Review of a minibinder against a Williamsia DUF5642 protein

An arginine on a loop marks one side of the binding site on this target, a DUF5642 domain-containing protein from Williamsia. The rest of the site is a set of strands, with both polar and hydrophobic side chains, and the loops around them.

Target sequence: MTAWRSIASLVVCLGALTACTDEGNSPMVTNDEAHKQIITRFQELADGLSWPGATLTVELPGLPNSEQTPNPAPCNGNDDDPDQPYRWQFAMWVLLPADTDAARARTTTADALTAAGWTVTTSGRGVIDGTGFDGYTVNVLANPDTVPVSISSPCFPKTQLDRAMQWPRTITGQP

Starting minibinder, 74 residues: SEFEKLLKEFDEALKKNKGQPSTEASEFLVDLVEYIMKNKTKEEAKKIAKELKKKAKNYLNMLFYIETLKFKAQ

All structures and effects described here come from computation, not experiment. At the start, Glu27, Asp31 and Glu34 of the binder's second helix gather around that arginine, target Arg125, while the fourth helix lies across the strands. Each mutant is made from the best design so far and compared with it.

K70A shortens a fourth-helix lysine that only grazes target Asn65. Predicted affinity shows no real departure from the starting design, and Lys70 stays. Ala70 has no steady contact with the target, which suggests that the lysine's glancing one contributes little.

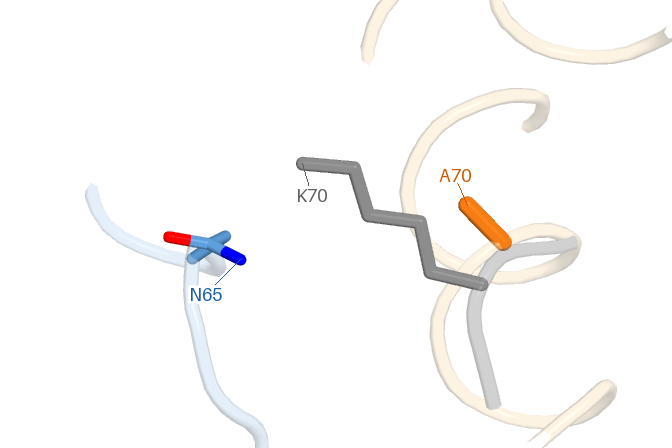
K70A beside target Asn65, with the old side chain in gray, the new one in orange and the target in blue. The close-ups each come from a single predicted structure, whose polar contacts are dashed; the text goes by what most predictions agree on, which may be fewer bonds.

F64H replaces a fourth-helix phenylalanine that rests against target Gln68, Ala91 and Trp93. Calculations indicate that the mutation is roughly neutral toward complex formation, and it is not kept. His64 still meets Gln68 and Trp93 but not Ala91, and binder Asn58 loses contact with target Ala73. A smaller, more polar ring appears adequate here.

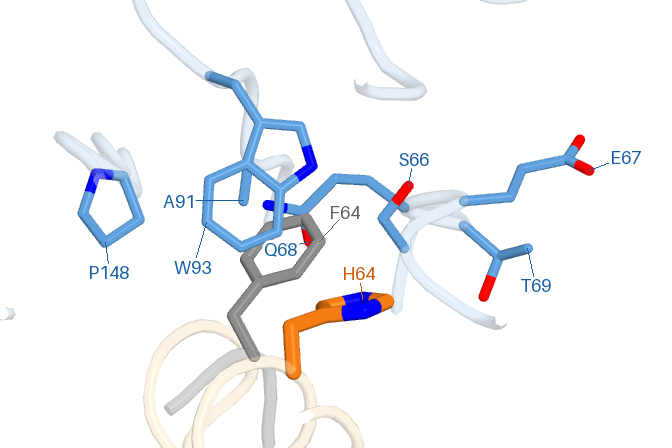
F64H among target residues including Gln68, Ala91 and Trp93.

V30I enlarges a second-helix valine that just reaches target Arg125. The predicted effect on affinity is beneficial, and this becomes the best design so far. Ile30 brushes target Arg125, Val127 and Ala142, while binder Phe64 trades target Ala91 for Ser66. The extra carbon may fill a little space, though such light contacts do not fully explain the gain.

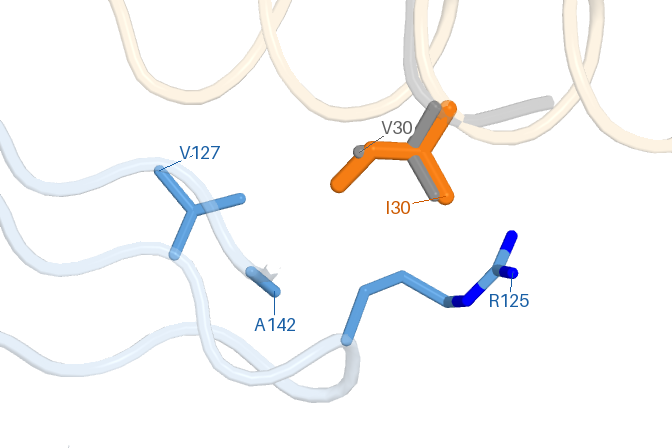
V30I with target Arg125, Val127 and Ala142.

F64W puts a larger ring in place of the phenylalanine, which now lies against target Ser66 and Trp93. Modelled binding after the mutation is about the same, so Phe64 stays. Trp64 hydrogen-bonds to target Gln68 and contacts Ala91, Met92 and Trp93. Since histidine, phenylalanine and tryptophan fare alike, this patch seems to accept a ring without rewarding its size.

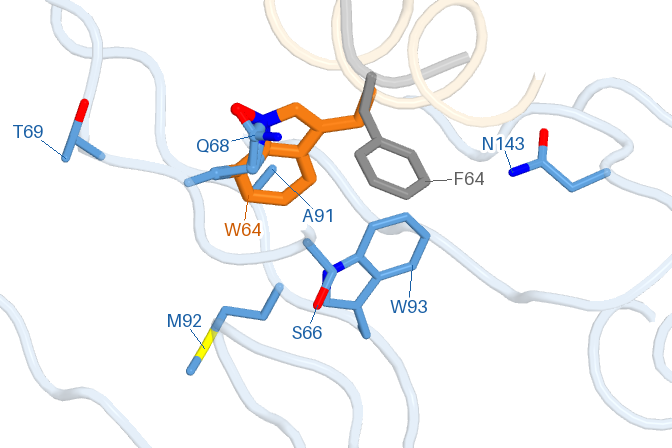
F64W with target Ser66, Gln68, Ala91, Met92 and Trp93.

N58Y changes a binder loop asparagine that sits on target Ala73 and Pro74, hydrogen-bonds to Asn78 and bonds through its backbone to Gln89. The mutant is predicted to outperform the best design so far and is carried forward. Tyr58 gives up the Asn78 bond but keeps the other contacts, and binder Glu67 gains a hydrogen bond to target Asn65. An aromatic ring plausibly covers the nonpolar alanine and proline better than a small amide does.

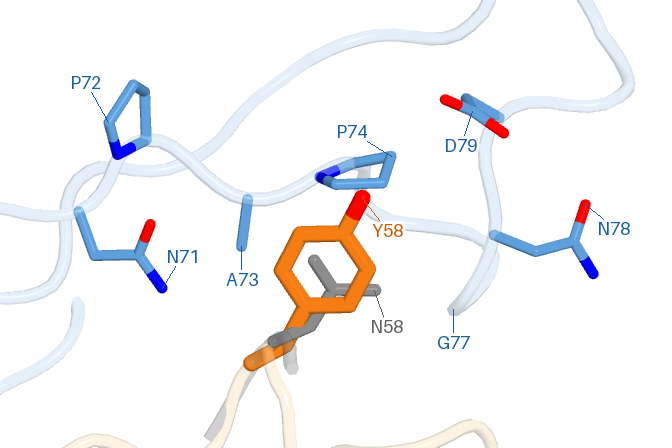
N58Y near target Ala73, Pro74, Asn78 and Asp79.

F71Y adds a hydroxyl to a fourth-helix phenylalanine that leans on target Pro64. In the model it yields a binder equivalent to the best design so far, and it is set aside. Tyr71 only skims target Pro64 and Asn65, and the salt bridge from binder Lys72 to target Asp145 disappears. This end of the helix probably bears little of the interface.

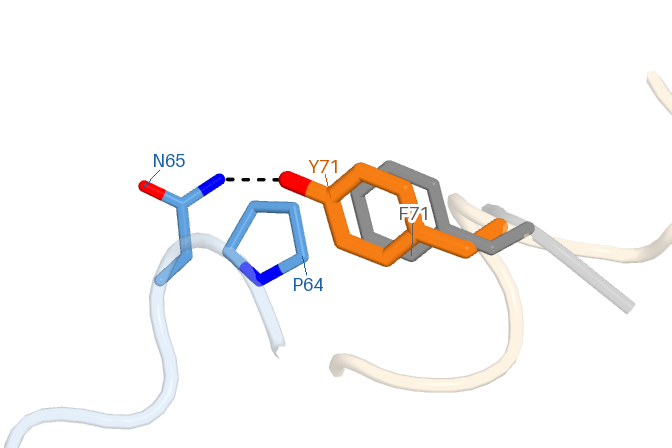
F71Y beside target Pro64 and Asn65.

P21D places an acid in a binder loop, where proline touches target Asn139. Predicted affinity improves over the best design so far, and Asp21 is kept. It preserves the Asn139 contact and adds a hydrogen bond to target Ser150. Binder Asn61 also bonds to Ser150, the backbone of binder Gly19 bonds to target Gln89, and binder Thr23 meets target Val127, although Asn61 loses its bond to the backbone of target Pro148. The carboxylate likely suits this polar patch, and removing proline may help the loop settle.

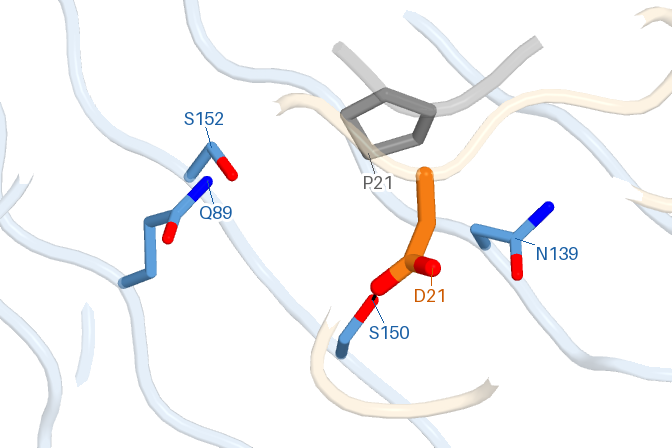
P21D with target Gln89, Asn139, Ser150 and Ser152.

L60Y replaces a fourth-helix leucine nestled among target Asn71, Gln89, Phe90 and Ala91. Calculations indicate that it strongly disfavors complex formation, and Leu60 stays. Tyr60 keeps those neighbors, reaches target Gln68 and hydrogen-bonds to the backbone of Thr69. Elsewhere, however, binder Lys18, Gln20 and Lys57 lose interactions with target Asn76, Arg87 and Asn71, respectively. The long ring may be too bulky for this spot, displacing the binder's loops.

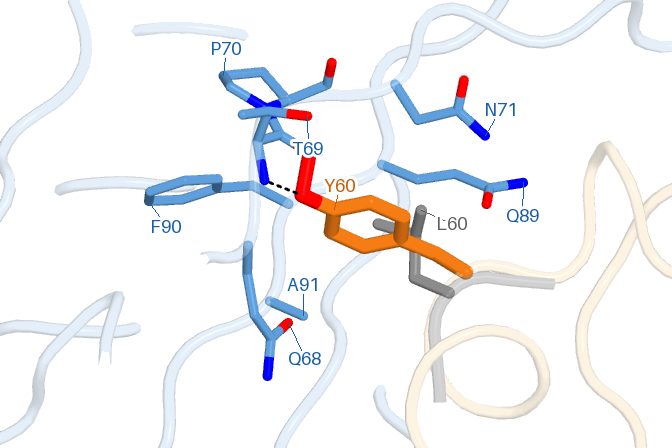
L60Y among target Gln68, Thr69, Asn71, Gln89, Phe90 and Ala91.

T23S removes a methyl group from a second-helix threonine that touches target Val127 and hydrogen-bonds to Asp129 through both side chain and backbone. The expected effect on affinity is beneficial, and Ser23 is carried forward. Serine keeps all these interactions. Binder Glu27 gains contact with target Ser123 and a bond to the Gly124 backbone, while binder Lys57 loses its bond to target Asn71 and binder Glu67 eases off target Asn65. The smaller residue perhaps lets the helix sit closer to the arginine's loop.

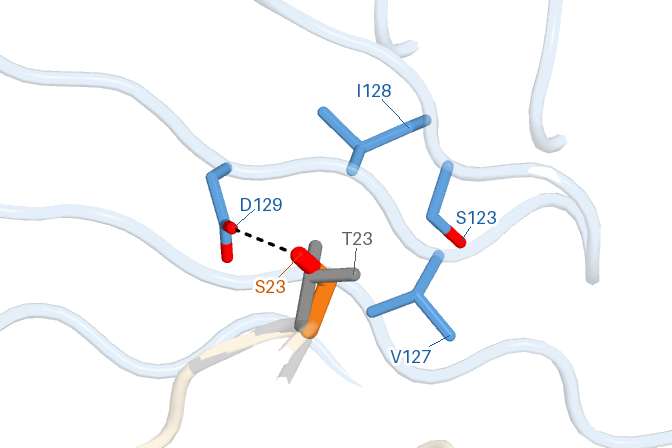
T23S with target Ser123, Val127 and Asp129.

N61S shortens a fourth-helix asparagine that hydrogen-bonds to target Ser150 and to the side chain and backbone of Asn139, while lying against Leu141 and Pro148. Predicted binding after the mutation is much weaker, so Asn61 stays. Ser61 retains only a bond to Asn139 and the Leu141 contact, though binder Lys57 regains its bond to target Asn71. Serine probably lacks the reach of an amide, which can donate and accept hydrogen bonds across neighboring strands.

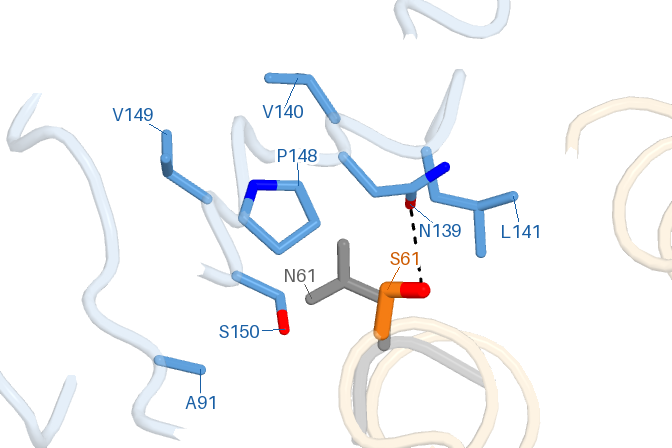
N61S with target Asn139, Leu141, Pro148 and Ser150.

L60I swaps the leucine among target Asn71, Gln89, Phe90 and Ala91 for its isomer. The mutant roughly matches the best design so far in the predictions and is not kept. Ile60 holds the same neighbors and adds target Ser150, and binder Asn61 regains its bond to the target Pro148 backbone. Taken with tyrosine, this suggests that size matters more here than branching.

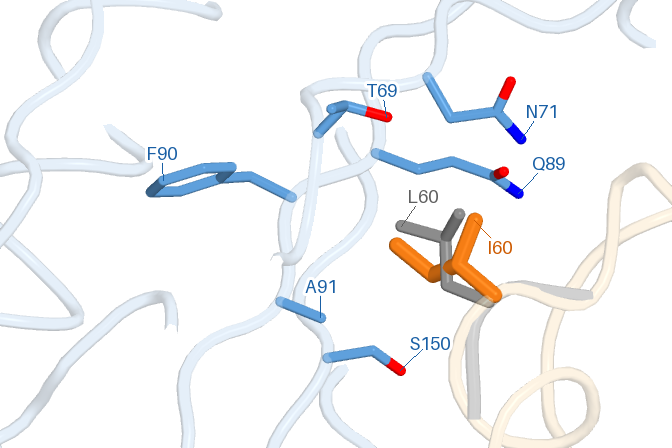
L60I among target Asn71, Gln89, Phe90, Ala91 and Ser150.

F71Y is now applied to a design in which the phenylalanine only grazes target Asn65. It yields a binder computed to be on a par with the best design so far, and Phe71 stays. Tyr71 forms a hydrogen bond to Asn65, but at the rim of the interface such a bond may be worth little more than one to water.

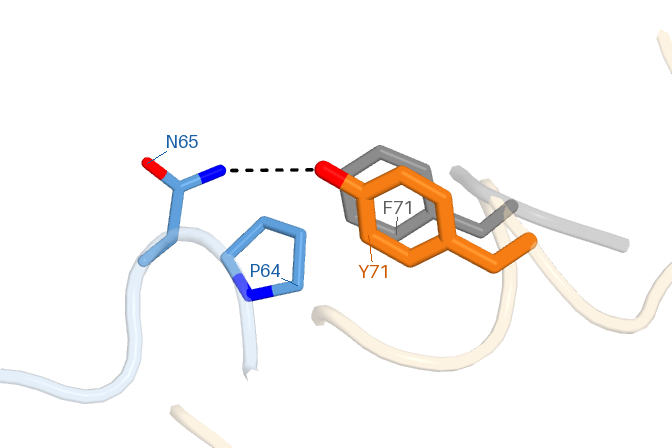
F71Y with target Pro64 and Asn65.

K18G strips the side chain from a binder loop lysine that lies along target Asn76 and shares a backbone-to-backbone hydrogen bond with Gly77. Predicted affinity declines sharply from the best design so far, and Lys18 stays. Gly18 is left in faint contact with Gly77. Binder Glu27 also loses its packing against target Ser123 and its bonds to the Gly124 and Arg125 backbones. Glycine may loosen the loop enough to unsettle the helix that follows.

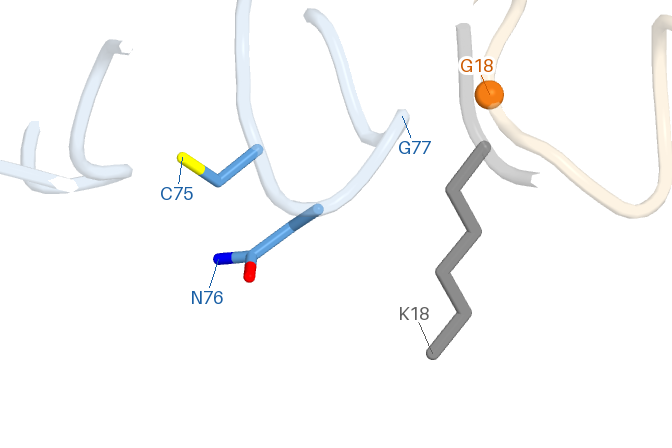
K18G beside target Cys75, Asn76 and Gly77.

D21Y replaces the aspartate that touches target Asn139 and hydrogen-bonds to Ser150. By calculation it heavily disfavors complex formation, and Asp21 stays. Tyr21 still touches Asn139 but bonds to target Asp129 instead of Ser150. Binder Lys18, Gly19 and Gln20 lose interactions with target Asn76, Gln89 and Arg87, respectively. Unlike the compact proline and aspartate, tyrosine seems to push the loop out of place.

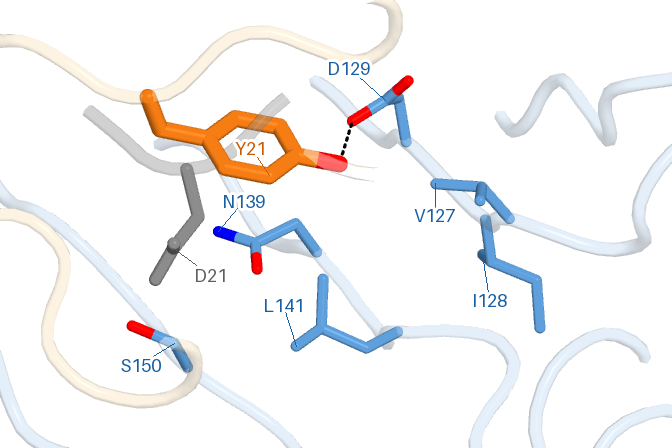
D21Y with target Asp129, Asn139 and Ser150.

E67L puts leucine in place of a fourth-helix glutamate in light contact with target Asn65. The predicted effect on affinity is severely detrimental, and the glutamate stays. Leu67 touches Asn65 just as lightly, so the local contacts do not explain the result. Farther away, binder Lys18 and Ser23 lose contact with target Asn76 and Val127, and binder Glu27 loses its bond to the target Arg125 backbone, which may reflect a shift of the whole binder.

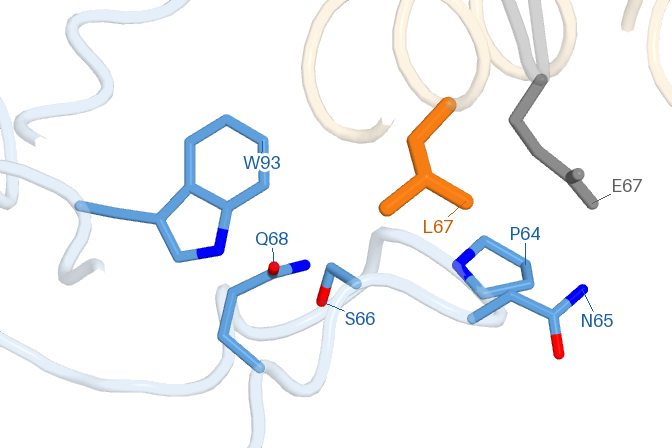
E67L near target Pro64, Asn65, Ser66, Gln68 and Trp93.

The best design overall carries V30I, N58Y, P21D and T23S. It is predicted to be far better than the start, and its interface is modelled with confidence.

Final sequence: SEFEKLLKEFDEALKKNKGQDSSEASEFLIDLVEYIMKNKTKEEAKKIAKELKKKAKYYLNMLFYIETLKFKAQ

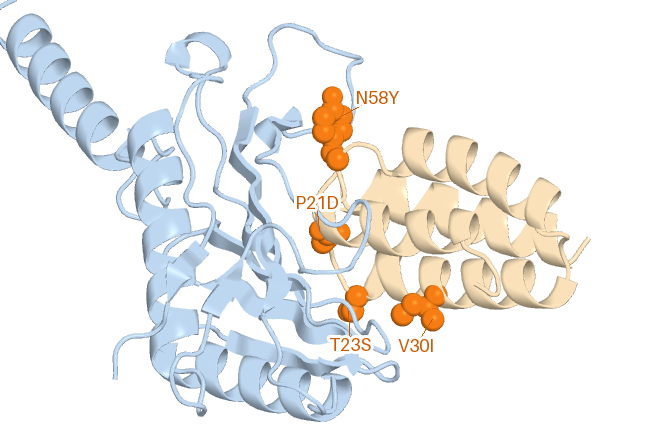
The final complex, with the target in pale blue, the binder in pale orange and the side chains changed by P21D, T23S, V30I and N58Y as orange spheres.

The predictions favor a binder that meets the polar strands with compact hydrogen-bonding side chains: Asp21 and Asn61 at target Asn139 and Ser150, and Ser23 at target Asp129. Alongside these, they favor leucine or isoleucine at binder position 60, against target Phe90 and Ala91, and tyrosine at 58 over target Ala73 and Pro74. In the final model that tyrosine also hydrogen-bonds to target Asp79. The binder loop from Lys18 to Asp21 appears to be an anchor worth preserving.

At target Arg125, isoleucine is favored over valine at binder position 30, amid Glu27, Asp31 and Glu34. These acids suit the arginine's charge, but they are untested by mutation, as is binder Tyr65 against target Leu141 and Asn143. Binder position 64 accepts each ring tried, and the mutations at 70 and 71 make little predicted difference.

The predictions argue against tyrosine at binder positions 21 or 60, serine at 61, glycine at 18 and, for unclear reasons, leucine at 67. Extra contacts at the mutated position are no guarantee of a better design, so each mutation is best judged together with what happens to the contacts elsewhere.